# Editing a nanobody against a DUF86 protein

The target is a DUF86 domain-containing protein from Anaerolineae: MNERDKTRLADMLDAARTAVAFTVGRTRESLDSDLMFTFAAVRAIEIVGEAAAQVSQPAREQLNHIPWHNIIGMRNRIVHEYMNVDNDIVWEVLTRNLPFLIRQLEKFNSETDDIEPS

The starting nanobody, numbered sequentially along its chain: QVQLVESGGGLVQPGGSLRLSCAASGFTINDYAMGWFRQDPGKEREFVAALIAGVTVSAYADSVKGRFTISRDNAKNTLYLQMNNPKPEDTAVYYCARADTNENLMSASAYNYWGQGTQVTVSS

Computed backbone of the complex, before any changes:
């Protein structure tokens, strides 16, 4: 796994953690009543997808439990038009998909031997 | 039998540091959302910090952000609250708590099991 892939995985993890942290003290209904929360959540989800799209195919194969196609495409499932955000899908991403992604990335980090050239 | 036992409380000077521990027994700490709350006499319990089950995602009350850090040590089955730069208003009894889900974690009503509490006093 090269340094660019490691950077993109770290970006994914950081953004996913940020998005999930926004849900503490909030409910599904918060997405309907707090536009600042909704915008922040959607933007964090976009960052996860953008970083995931830049991870190489060999690295994706090494992390084959991650649903790469779904992660990269999350924004397109959420937003059809500027004012037409599907908050049920946003909540599902925040409370199911992103925690699963975080678990996979943290497990990989704890099990990863950085392969030293030496 | 689920038990939560807080320790590490005491007297601390403003600007110092103190680390609270919460030893968990009867369950695996990483499987559940965990939180810290605090309470002054005559007041309601106030949210301090929470960790999401199974991941290293935390959230904090605004009054403690940047000063307190919640963490867990899975090998010791122990939750921690690192209190840096405490202020006199942080004086309270601190409680460790476990929730069965990750929902509504800033509310004390989300938590089903509580420790006995440990007193933290920040001198004026």
């Amino acid at each position: 796994m090269n340094e660019r892939d490691k950077t993109r995985l770290a970006d994914m993890l950081d953004a996913a953690r940020t998005a999930v942290a926004f849900t503490v003290g909030r409910t599904r209904e918060s997405l309907d009543s707090d536009l600042m929360f909704t915008f922040a959540a959607v933007r964090a989800i976009e960052i996860v997808g953008e970083a995931a799209a830049q991870v190489s195919q060999p690295a994706r194969e090494q992390l084959n439990h991650i649903p790469w196609h779904n992660i990269i495409g999350m924004r397109n499932r959420i937003v059809h038009e500027y004012m037409n955000v599907d908050n049920d899908i946003v909540w599902e991403v925040l409370t199911r998909n992103l925690p699963f992604l975080i678990r996979q990335l943290e497990k990989f980090n704890s099990e990863t031997d950085d392969i030293e050239p030496s | 039998q689920v038990q939560l036992v807080e320790s590490g409380g005491g007297l601390v000077q403003p600007g110092g540091s103190l680390r609270l521990s919460c030893a968990a027994s009867g369950f695996t700490i990483n499987d559940y959302a965990m939180g810290w709350f605090r309470q002054d006499p005559g007041k309601e319990r106030e949210f301090v910090a929470a960790l999401i089950a199974g991941v290293t995602v935390s959230a904090y009350a605004d009054s403690v952000k940047g000063r307190f850090t919640i963490s867990r040590d899975n090998a010791k089955n122990t939750l921690y609250l690192q209190m840096n730069n405490p202020k006199p208003e942080d004086t309270a009894v601190y409680y460790c708590a476990r929730a069965d889900t990750n929902e509504n974690l800033m509310s004390a009503s989300a938590y089903n099991y509580w420790g006995q509490g440990t007193q933290v006093t920040v001198s004026s």

All structures and effects on binding here come from a computer model's assessment of the interface, not from measurement.

## CDR2 and the surface around target V24

Trial 1, A50Y + V55N, lowers predicted affinity. In the starting binder's CDR2, A50 grazes target V24, while V55 rests against target I102 and R103. The variant cannot be placed reliably, so its contacts are unknown. Tyrosine may crowd the first site, or polar asparagine may suit the greasy second one poorly.

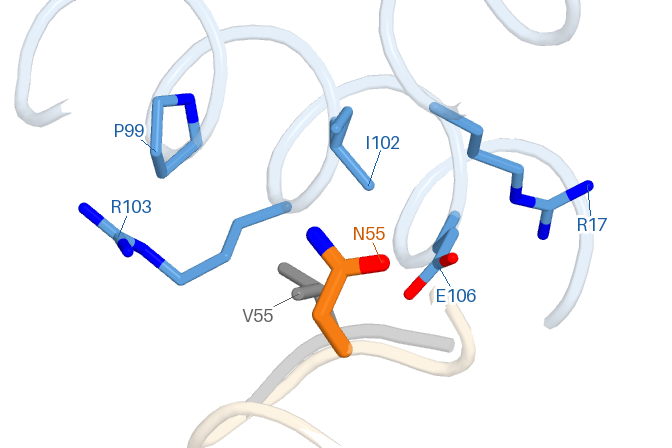
V55N overlaid on the earlier pose near target I102 and R103, with the old side chain gray, the new one orange and target residues blue. Each close-up shows one of several predicted models, with close polar atoms joined by dashes; the text counts only contacts that most of the models share.

Trial 2 makes A50D + I52V in the starting design, for a predicted loss. Binder I52 originally leans on target V24, which A50 also brushes. No trustworthy pose emerges, but the pair plausibly puts a charge beside a hydrophobic residue while shortening the side chain that covers it.

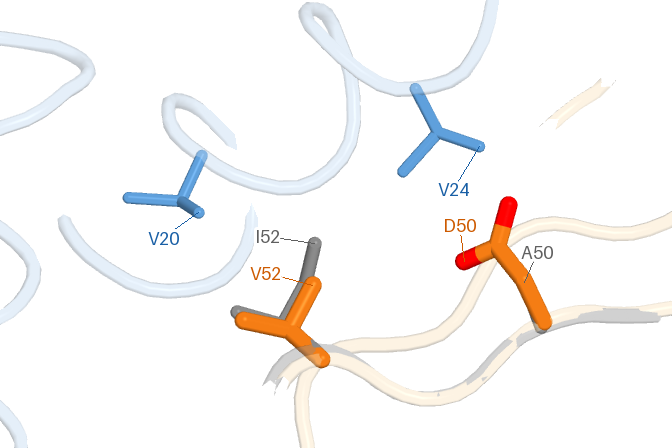
A50D + I52V overlaid on the earlier pose, with target V20 and V24.

In trial 3, I52R alone decreases predicted affinity. The binder trades a compact hydrocarbon against target V24 for a long, charged side chain, and the docking becomes uncertain. Valine offers arginine's charge no partner, which suggests that this spot prefers a nonpolar residue.

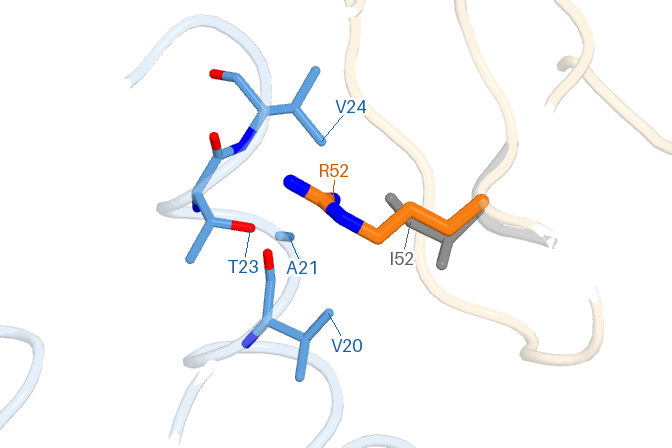
I52R overlaid on the earlier pose, with target V20, A21, T23 and V24.

With V57Q + S58L in trial 4, predicted affinity is lower. Binder V57 had nestled among target R17, V20 and A21, with S58 only skimming A21. Glutamine may be too long or polar for that niche, though without a dependable structure the leucine cannot be ruled out.

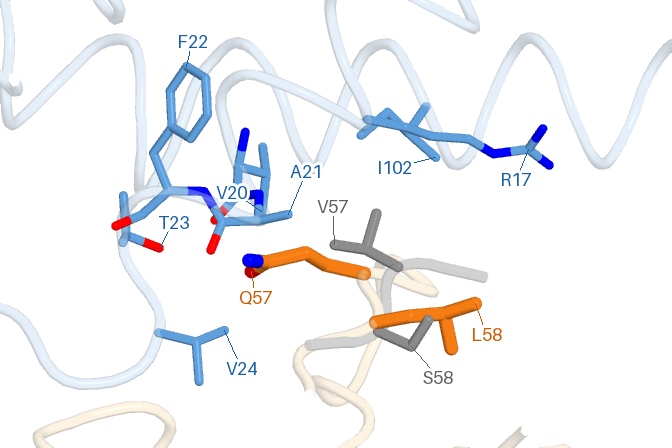
V57Q + S58L overlaid on the earlier pose, near target R17, V20 and A21.

Trial 5 pairs A59I + M106T and gives a predicted loss, so the starting design stays in place. Binder A59 sits against target V24, and M106 reaches from CDR3 to target V24 and G25. The new arrangement is unresolved. Isoleucine could be too bulky where alanine fits, or threonine too short to replace methionine.

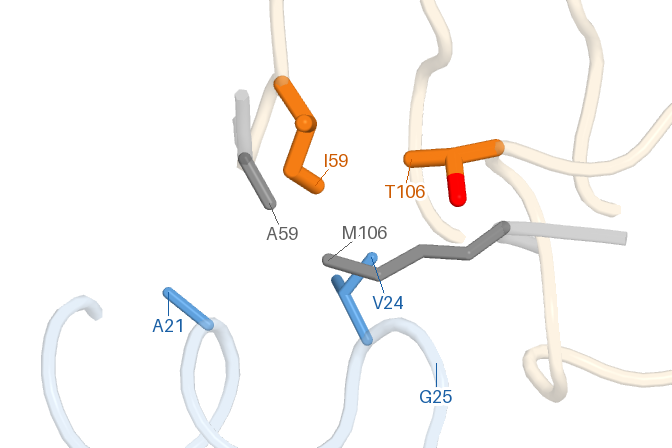
A59I + M106T beside target A21, V24 and G25.

## CDR2 and the helix carrying target R103

Trial 6 introduces G54D, and predicted affinity increases. Binder G54, in CDR2, has only glancing contact with target R103 and E106. The aspartate lies against R103 and forms a salt bridge with it. This is a lone edit, so the gain belongs to it, most likely through the pairing of opposite charges. G54D is carried forward.

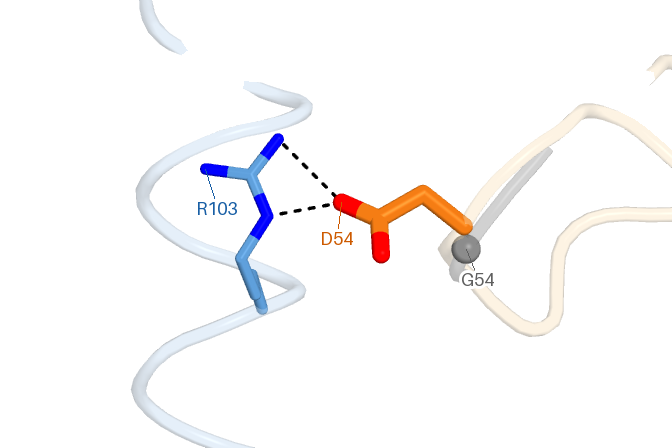
G54D beside target R103.

Trial 7 adds V55I + S58A, for a predicted gain. Binder I55 keeps valine's contacts with target I102 and R103 and also reaches P99, while A58 skims target A21 just as serine did. Fuller hydrophobic coverage of the helix is the likelier explanation, although the edits are not tested separately. Both join the best design so far.

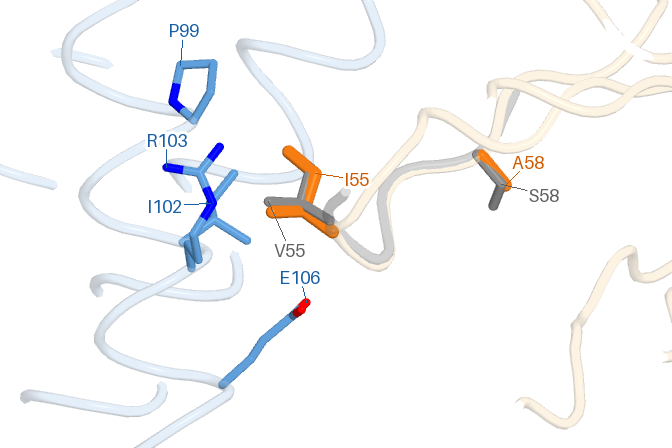
V55I + S58A, with target P99, I102, R103 and E106.

Trial 8, D54H + I55L, lowers predicted affinity sharply. Histidine removes the binder's negative charge opposite target R103, and leucine rearranges the branching of the side chain that covered target P99, I102 and R103. Either could matter, and the modelled pose is too uncertain to decide between them.

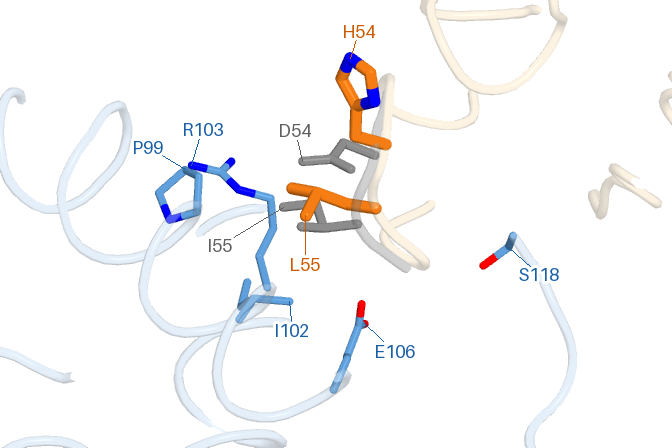
D54H + I55L near target P99, I102, R103 and E106.

## CDR3 near target G25, and the CDR2 contacts alongside

In trial 9, A58K + L105H brings a large predicted loss. Binder position 58 moves its faint contact from target A21 to V24. In CDR3, L105 had brushed target V24, and H105 brushes both V24 and G25. The whole binder shifts, and its D54 no longer nestles against target R103. Edits at lightly engaged positions can apparently disturb contacts elsewhere.

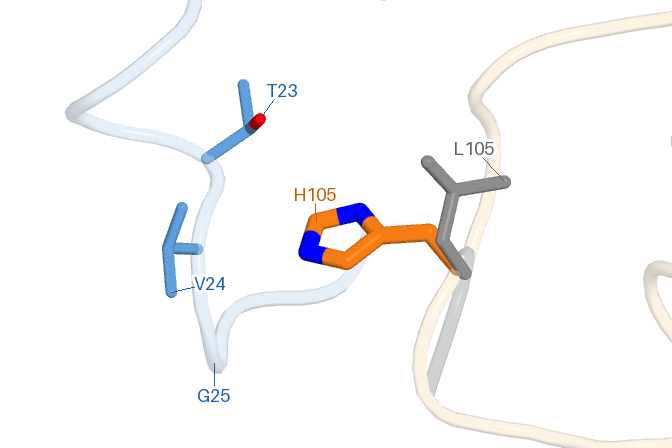
L105H near target T23, V24 and G25, with the old binder overlaid on the new pose.

Trial 10 tries D54S + L105D, and predicted affinity decreases. Binder S54 only grazes target R103 and E106, much as glycine did, and the salt bridge is gone. D105 exchanges leucine's light touch on target V24 for one on G25. The missing charge pair fits the lesson of trial 6, though the CDR3 edit may contribute.

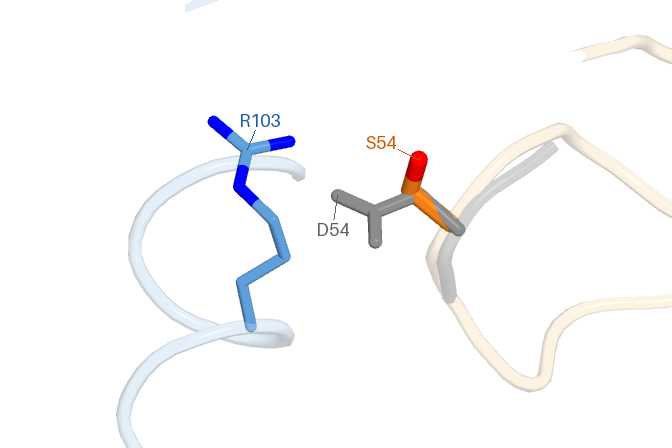
D54S beside target R103.

With D54W + V57N in trial 11, predicted affinity is far lower. Tryptophan cannot reproduce the binder's salt bridge to target R103, and asparagine brings a polar amide to the niche formed by target R17, V20 and A21. No reliable complex is predicted, perhaps because two contact points are disrupted at once.

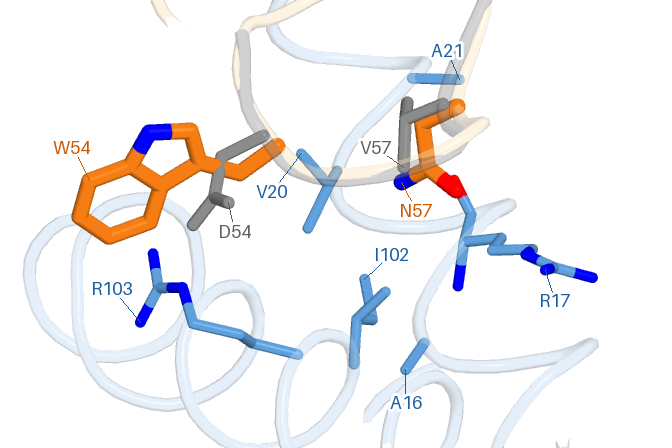
D54W + V57N overlaid on the earlier pose, near target R17, V20, A21 and R103.

Trial 12, I55D + M106E, produces a large predicted loss. The binder's hydrophobic side chains against target P99, I102 and R103, and against V24 and G25, both become acids, leaving the pose in doubt. Burying a carboxylate costs favorable contact with water, and simply having R103 nearby may not repay that cost.

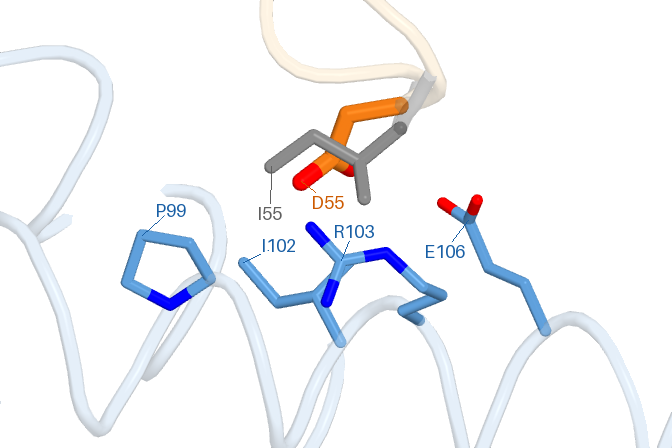
I55D overlaid on the earlier pose, with target P99, I102, R103 and E106.

## Across the helices, from target V20 and V24 to E106

Trial 13 makes I52F + T101S, and predicted affinity is higher. Where binder I52 rested on target V24, the phenylalanine ring spans both V20 and V24. Position 101, in CDR3, has no consistent target contact before or after. The wider nonpolar contact is a plausible cause, but an indirect effect of serine on the loop remains possible. Both edits are carried forward.

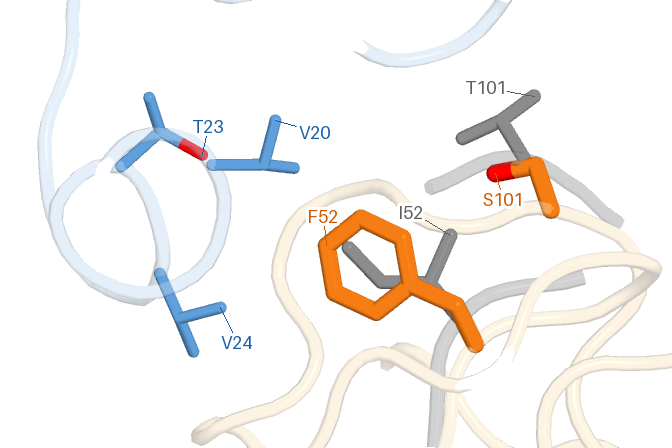
I52F + T101S, with target V20, T23 and V24.

In trial 14, F52V + I55Y decreases predicted affinity steeply. The binder's ring over target V20 and V24 shrinks to a short branch, while its isoleucine against target P99, I102 and R103 grows into a ring. With no credible pose to inspect, a gap at one site and crowding at the other are only guesses.

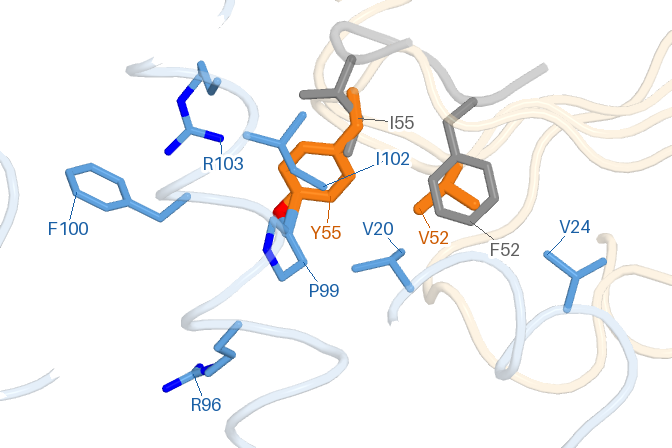
F52V + I55Y near target V20, V24, P99, I102 and R103.

Trial 15 combines I55Y + T56D, for a large predicted loss. Binder Y55 still meets target P99, I102 and R103. D56 retains threonine's backbone hydrogen bonds with target R17 and E106, but the side-chain hydrogen bond to E106 gives way to two negative charges close together. Binder D54 also loses its packing and salt bridge with R103. Repulsion, tyrosine's bulk or both could be responsible.

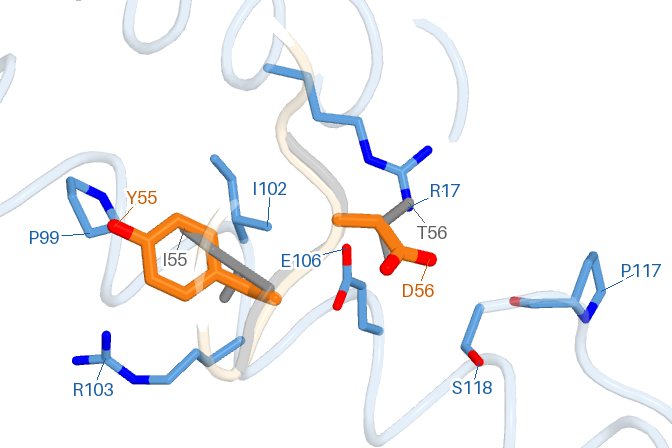
I55Y + T56D near target R17, P99, I102, R103 and E106.

After T56S + V57I in trial 16, predicted affinity is much lower. Binder T56 had hydrogen-bonded with target R17 and E106, and V57 had fitted against R17, V20 and A21. The edits merely remove one carbon and add another, yet the binder can no longer be placed with confidence. The contacts do not explain so large an effect, though it hints at a tight requirement for shape.

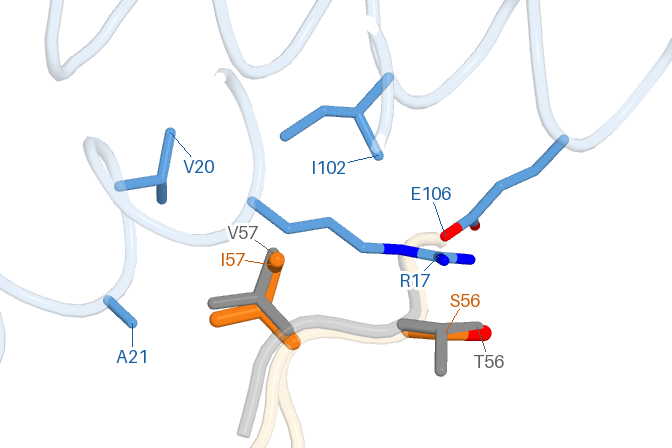
T56S + V57I near target R17, V20, A21 and E106.

Trial 17, F52L + M106K, leaves predicted affinity about the same. Binder L52 only brushes target V20 and V24, while K106 preserves methionine's contacts with V24 and G25, probably through its long hydrocarbon stem. Either the ring's closer contact is dispensable or lysine offsets its loss. Neither edit is kept.

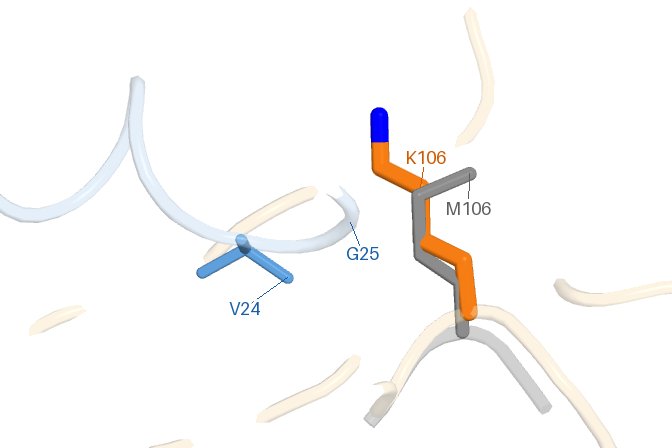
M106K beside target V24 and G25.

## The whole interface

The best design overall comes from trial 13. It carries I52F + G54D + V55I + S58A + T101S, has a confidently modelled interface, and has far higher predicted affinity than the starting nanobody.

Its sequence is: QVQLVESGGGLVQPGGSLRLSCAASGFTINDYAMGWFRQDPGKEREFVAALFADITVAAYADSVKGRFTISRDNAKNTLYLQMNNPKPEDTAVYYCARADSNENLMSASAYNYWGQGTQVTVSS

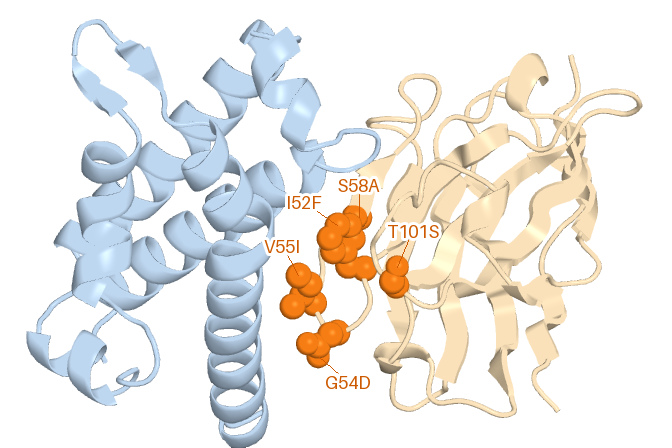
The final complex, with the target pale blue, the binder pale orange and side chains that differ from the start shown as orange spheres.

The predictions favor a binder that lays CDR2 across two target helices, covering nonpolar surface and matching the charged residues beside it. The clearest preference is aspartate at binder position 54, paired with target R103. Next to it, the favored arrangement has isoleucine at 55 against target P99, I102 and R103, threonine at 56 hydrogen-bonding with R17 and E106, and valine at 57 against R17, V20 and A21.

Around target V24, the predictions favor a sizeable hydrophobic residue at binder position 52, small alanines at 50 and 59, and a long side chain at 106. Phenylalanine at 52 with methionine at 106 does about as well as leucine with lysine.

They argue against arginine at binder position 52, removing the acid at 54, placing an acid next to target E106, and putting polar side chains at 55 or 57. Even conservative changes to 56 and 57 together fare poorly. Most of these warnings come from paired edits, so they apply most firmly to the combinations tried.